Designing a Helical Minibinder Against the YcgL Protein swp_2294

The starting design was a 64-residue minibinder that laid two helices against the YcgL domain-containing protein swp_2294. Structures and outcomes alike were computed rather than measured, so every effect on binding is a prediction.

Target sequence: MICAVYKSLRKADSYLFVEKRNEFERVPEALMAMFGEPQLVMMLPIDKRDHLGFADIKKVKAELKDKGFYLQLPPPVVNLLEQHKKDIGFNPE

Starting binder sequence: SEIEIIKRQIEYVKEMIIMLIIMLAEKGLSDEEIERLINEIGRLYRRLKILYIALYYAKAREQQ

Predicted complex (target, then binder):
Amino acid sequence: MICAVYKSLRKADSYLFVEKRNEFERVPEALMAMFGEPQLVMMLPIDKRDHLGFADIKKVKAELKDKGFYLQLPPPVVNLLEQHKKDIGFNPE
Amino acid sequence: SEIEIIKRQIEYVKEMIIMLIIMLAEKGLSDEEIERLINEIGRLYRRLKILYIALYYAKAREQQ
């Protein structure tokens, strides 16, 4: 199996894996709305791969087969960007 | 806590960088795929820098 890996511009540091390039029919509409316009990163051979860093490759393979997609999200954040801007005295345009 | 939230974000970003580096080692990548991976890795390193700065200020606030 070769899956397609996408990144999100709207939801920074989020990645979406789907079974086939440009095919998002199995991804819930609410998830696609949250994720925004997908930006292709690569086509990734996944069947014989035994690791993907921290990611549980077995979970990724299982969700691709079962649901047709796998969504990788960062942990929840509070308003860290606003606090950072305050800390460094950032003046936005 | 704010410090713990920032630390979780740092760990996640580090893990995503490792994931993308592993992907970059895949054989048969096109020039476009290599460029996209390198660009995304670069973006994540810049994110990591911002997170370490945020951690520094969060720790400074805890001193008070």

On the binder's first helix, Tyr12 lay against the target's Gln72 to Pro75 stretch, while Met16, Met19 and Met23 covered a largely hydrophobic surface that included target Tyr15, Phe17, Met42 and Leu52. The second helix was more polar, with Glu40 paired with target Lys7, and Arg43 and Arg47 with target Asp13. Each variant was compared with the baseline, the best design up to that point. Edited residues always belong to the binder.

1. Ile22 to Thr left computed binding essentially unchanged. Both side chains touched target Leu52 from the first helix, so the smaller, more polar threonine apparently did the same job. The edit was not kept.

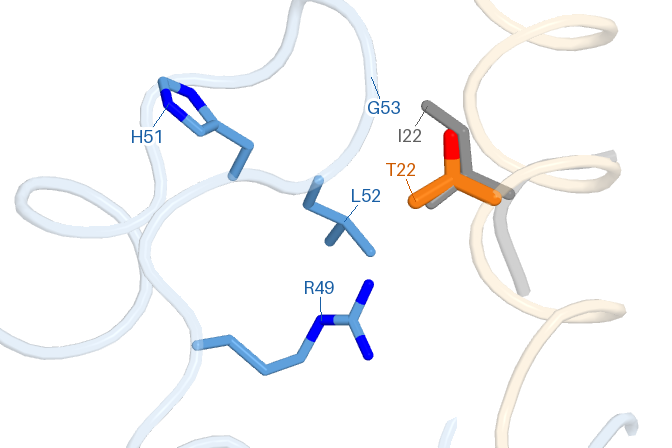
Ile22 to Thr near target Arg49 and Leu52, with the old side chain gray, the new one orange and target residues blue. Each close-up shows one of several predicted models, with close polar atoms joined by dashes; the text counts only contacts that most of the models share.

2. Tyr12 to Asn, with Leu20 to Phe, was predicted to be severely damaging, and the variant could not be placed reliably on the target. Tyr12 had hydrogen-bonded to the backbone of target Asp13 and rested against Gln72, Leu73, Pro74 and Pro75, whereas Leu20 only grazed target Tyr15. Losing the ring is a plausible cause, though the added bulk at position 20 may have contributed.

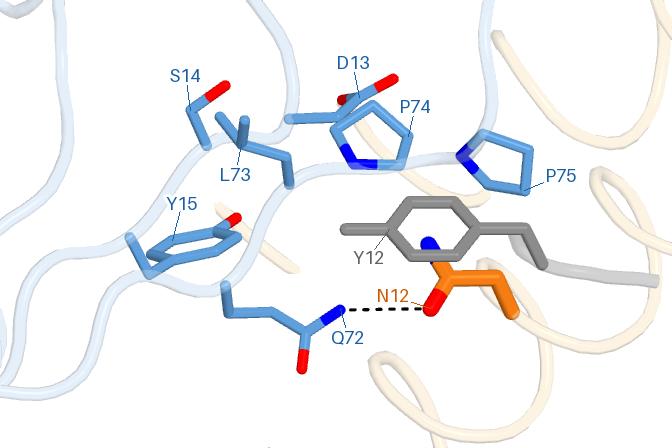
Tyr12 to Asn beside target Asp13 and Gln72 to Pro75.

3. Arg36 to Lys and Arg43 to Ala together gave a large predicted loss, with no dependable binding mode. On the second helix, Arg36 had leaned on target Leu40 and Val41, and Arg43 had formed a salt bridge with Asp13 despite sitting near the like-charged Lys7. Alanine cannot make that bridge, but the two edits were never separated.

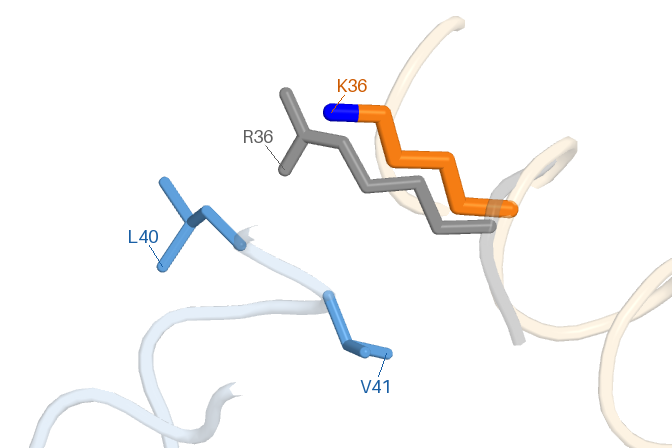
Arg36 to Lys next to target Leu40 and Val41.

4. With Glu15 to Gly, computed binding went down sharply. The glutamate had lain against target Phe54, while glycine scarcely reached Gly53 and Phe54. Glycine also favors helices poorly, so the edit may have both uncovered the aromatic ring and loosened the first helix.

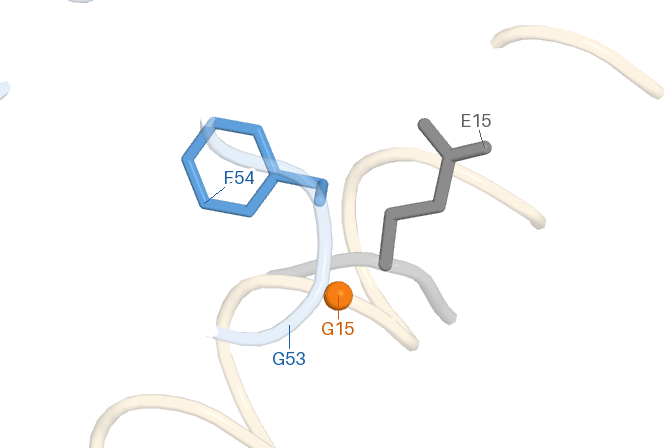
Glu15 to Gly beside target Gly53 and Phe54.

5. Gln9 to Tyr, with Ile53 to Met, was predicted to be tolerated, without a gain. Gln9 had hydrogen-bonded to the backbone of target Pro75 and touched Val77. Tyrosine bonded to Asp13 instead and lay along Pro74, Pro75 and Val78, which looks like an even trade. Position 53 had no steady contact with the target in either form. The starting design remained the baseline.

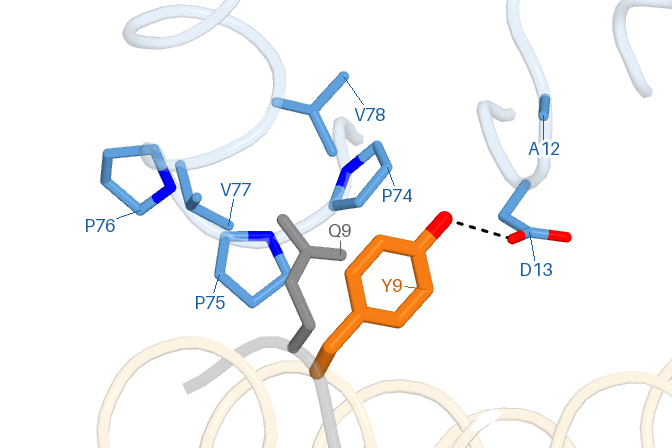
Gln9 to Tyr near target Asp13, Pro74, Pro75 and Val78.

6. Met23 to Val produced a predicted gain and became the baseline. Methionine had reached target Val5, Phe17, Met42, Leu44 and Leu52, whereas valine touched only Met42, and binder Met19 picked up Leu44. The lost contacts do not explain an improvement, although a shorter side chain may have let the helix settle more comfortably.

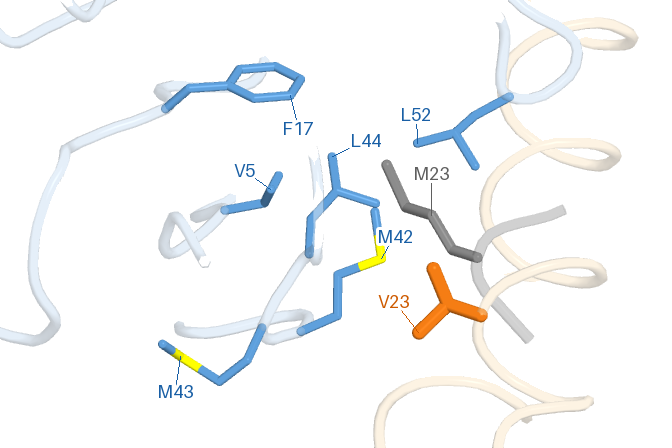
Met23 to Val among target Val5, Phe17, Met42, Leu44 and Leu52.

7. Met16 to Trp, with Tyr45 to Lys, was predicted to improve binding, and both edits were carried forward. In the baseline, Met16 touched just target Tyr15. Tryptophan spread across Val5, Tyr15, Phe17 and Phe54, an aromatic-rich patch well suited to a broad, flat ring. Position 45 stayed away from the target, so the tryptophan is the likelier source of the gain, though it was not tested alone.

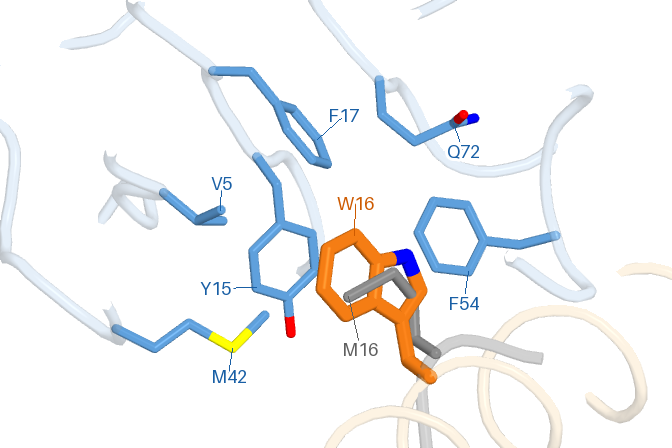
Met16 to Trp among target Val5, Tyr15, Phe17 and Phe54.

8. Gln9 to Leu and Glu40 to Leu were together predicted to impair binding badly, leaving the placement of the binder uncertain. Gln9 by then only rested on target Pro75. Glu40, however, had made a salt bridge with Lys7 and a hydrogen bond to Tyr15, while also touching Val41. Leucine can supply neither polar interaction, which makes position 40 the stronger suspect.

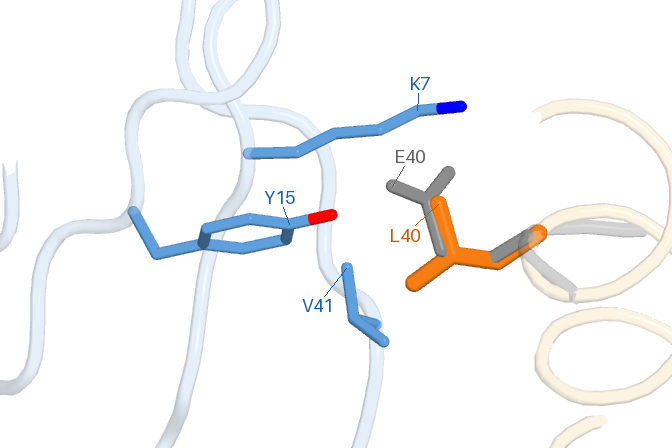
Glu40 to Leu, laid onto the earlier design's pose, with target Lys7, Tyr15 and Val41.

9. Ile5 to Met made no real difference to computed binding and was not retained. Near the start of the first helix, it exchanged a contact with target Val77 for one with Val78. Either hydrophobic side chain seemed adequate at this edge of the interface.

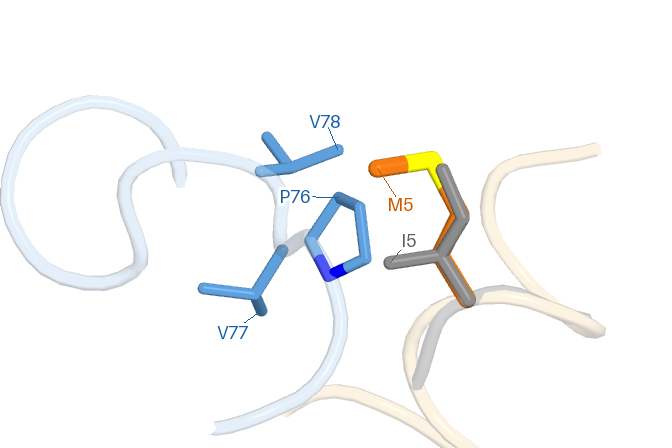
Ile5 to Met near target Val77 and Val78, with the old binder laid onto the new pose.

10. Trp16 to Arg, with Leu44 to Phe, brought a large predicted loss, and no trustworthy complex emerged. Arginine would put a charge where tryptophan had covered target Val5, Tyr15, Phe17 and Phe54, probably a costly exchange. Leu44 had only brushed Asp13 and Tyr15, but crowding by phenylalanine cannot be excluded.

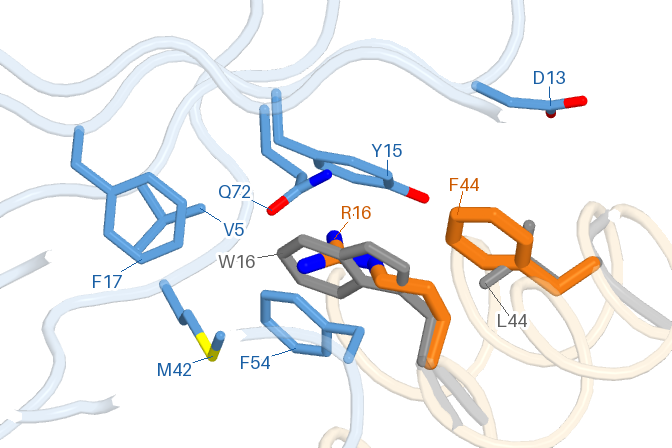
Trp16 to Arg and Leu44 to Phe, laid onto the earlier design's pose, with target Val5, Asp13, Tyr15, Phe17 and Phe54.

11. Glu40 to Asp sent computed binding steeply down. Aspartate kept the salt bridge to target Lys7 and the hydrogen bond to Tyr15, but lost glutamate's close packing against Lys7, Tyr15 and Val41. Charge alone was apparently not enough. The extra methylene probably lets glutamate lie along the surface while its carboxylate reaches both partners.

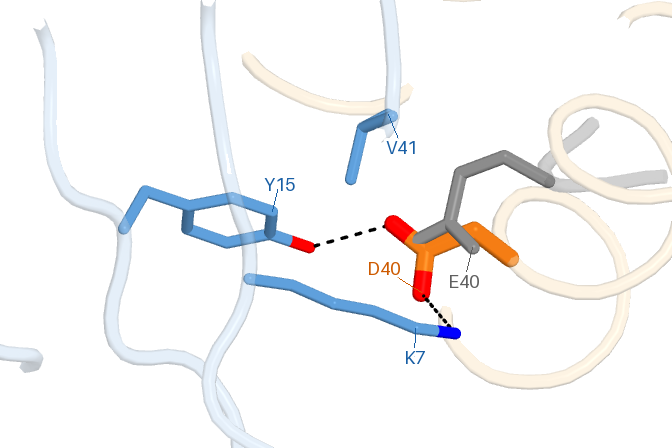
Glu40 to Asp with target Lys7, Tyr15 and Val41.

12. Tyr12 to Arg and Leu44 to Ser were predicted to be highly damaging as a pair, and the binder found no well-defined position. A flexible, charged arginine seems a poor substitute for a ring seated against target Pro74 and Pro75. Leu44 had little contact to lose, although serine could have weakened the second helix.

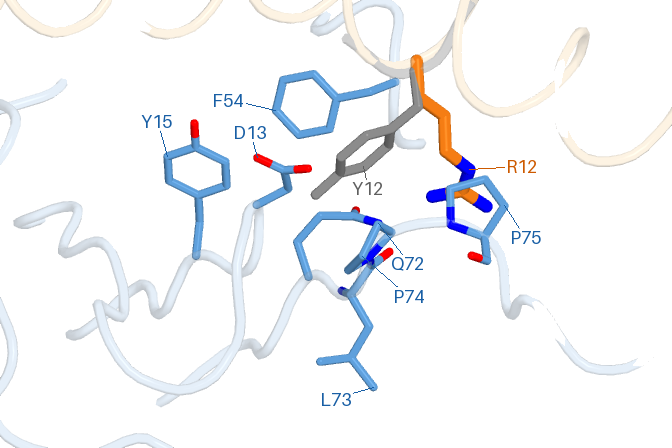
Tyr12 to Arg, laid onto the earlier design's pose, near target Asp13 and Gln72 to Pro75.

13. For Tyr12 to Thr with Met19 to Tyr, computed binding fell heavily and the docking was unreliable. Threonine is probably too short to span target Asp13 and the prolines as tyrosine had, and a rigid ring may not fit where Met19 had touched Met42 and Phe54. Every replacement of Tyr12 accompanied a large predicted loss, though always with a second edit.

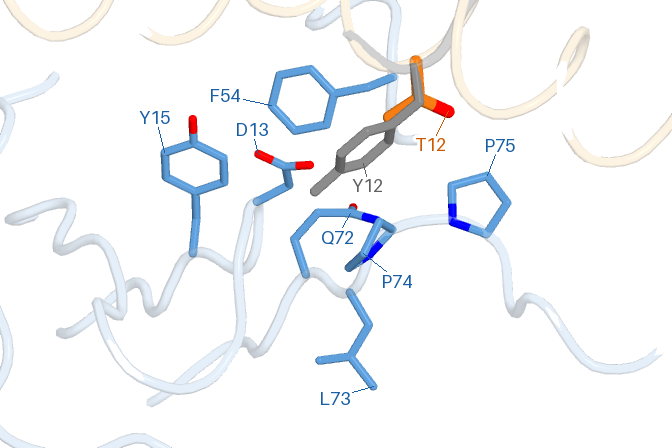
Tyr12 to Thr, laid onto the earlier design's pose, near target Asp13 and Gln72 to Pro75.

14. Ile5 to Thr, with Val23 to Leu, gave a predicted loss. Threonine kept target Val77 and added Val78, while leucine kept Met42 and added Leu44, so the contacts alone do not account for it. The result fits the earlier preference for valine over a longer side chain at position 23, but the polar threonine beside two valines could also be responsible.

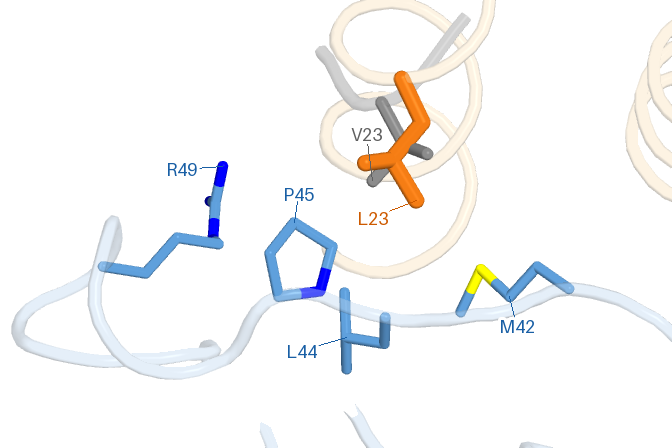
Val23 to Leu near target Met42 and Leu44.

15. Met19 to Leu and Ile22 to Asp were predicted to be advantageous, and the pair entered the baseline. Leucine held methionine's contacts with target Met42 and Phe54 and extended them to Leu44, Arg49 and Leu52. Asp22 formed a salt bridge with Arg49, which isoleucine had hardly reached, while binder Glu26 lost its own bridge to that arginine. Since one bridge replaced another, better hydrophobic filling may have mattered more, but neither edit was isolated.

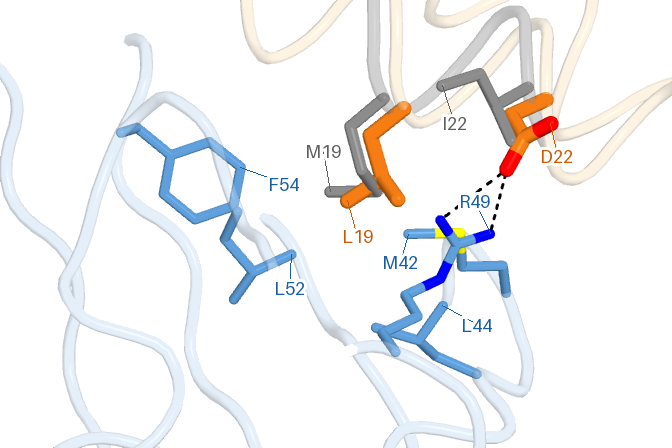
Met19 to Leu and Ile22 to Asp with target Met42, Leu44, Arg49, Leu52 and Phe54.

16. Arg47 to Lys was predicted to be neutral, and the baseline stood. Both residues formed a salt bridge with target Asp13, suggesting that either positive group serves at this point on the second helix.

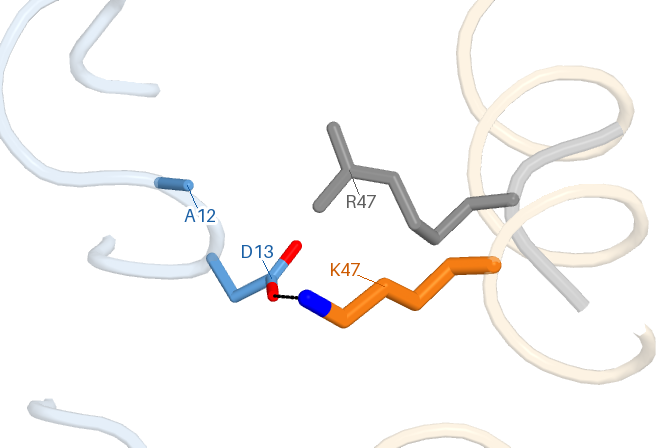
Arg47 to Lys beside target Ala12 and Asp13.

17. Asp22 to Gln held computed binding about level and was not adopted. A hydrogen bond to target Arg49 replaced the salt bridge, so a negative charge here appeared dispensable.

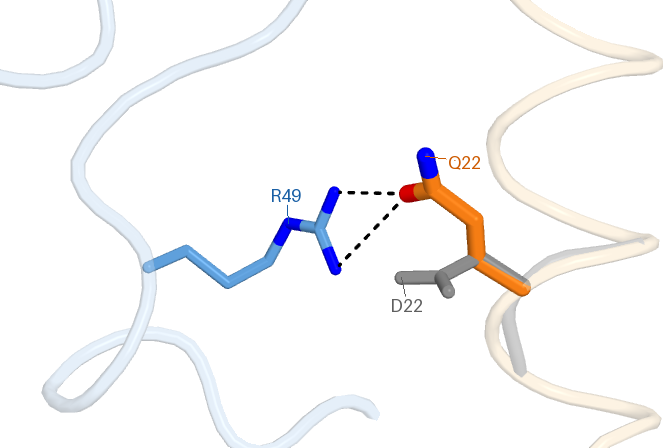
Asp22 to Gln beside target Arg49.

The best design overall was variant 15, which carried Met16 to Trp, Met19 to Leu, Ile22 to Asp, Met23 to Val and Tyr45 to Lys. Its predicted binding was far better than that of the start, and its interface was modeled with confidence.

Final binder sequence: SEIEIIKRQIEYVKEWIILLIDVLAEKGLSDEEIERLINEIGRLKRRLKILYIALYYAKAREQQ

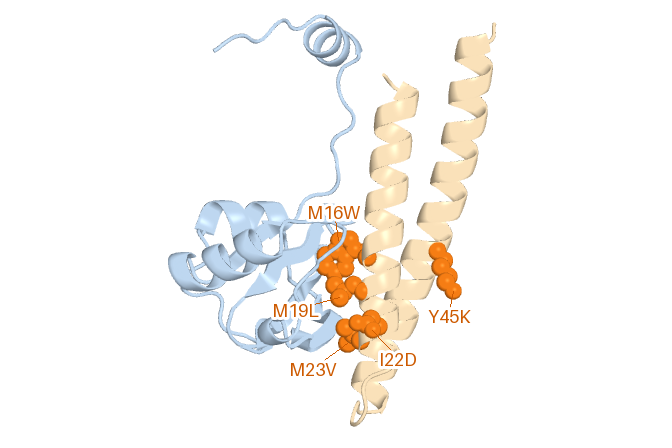
The whole final complex, with the target pale blue, the binder pale orange and side chains that differ from the start as orange spheres.

For this target, the predictions favor a first helix with closely fitted aromatic and hydrophobic side chains. That means tyrosine at binder position 12 against target Asp13 and the prolines, tryptophan at 16 over Val5, Tyr15, Phe17 and Phe54, leucine at 19 between Met42 and Leu52, and a compact valine at 23. Position 15 appears to need a side chain that covers target Phe54. On the second helix, they favor a full-length glutamate at 40 for target Lys7 and Tyr15, with positive residues at 43 and 47 facing Asp13. Positions 5, 9 and 22 allowed some variety, and 47 accepted lysine.

The clearest things to avoid are glycine at 15 and aspartate at 40, each a large predicted loss on its own. Paired edits also argue, less directly, against giving up the rings at 12 and 16, changing the arginines at 36 and 43 together, or putting a hydrophobic residue at 40.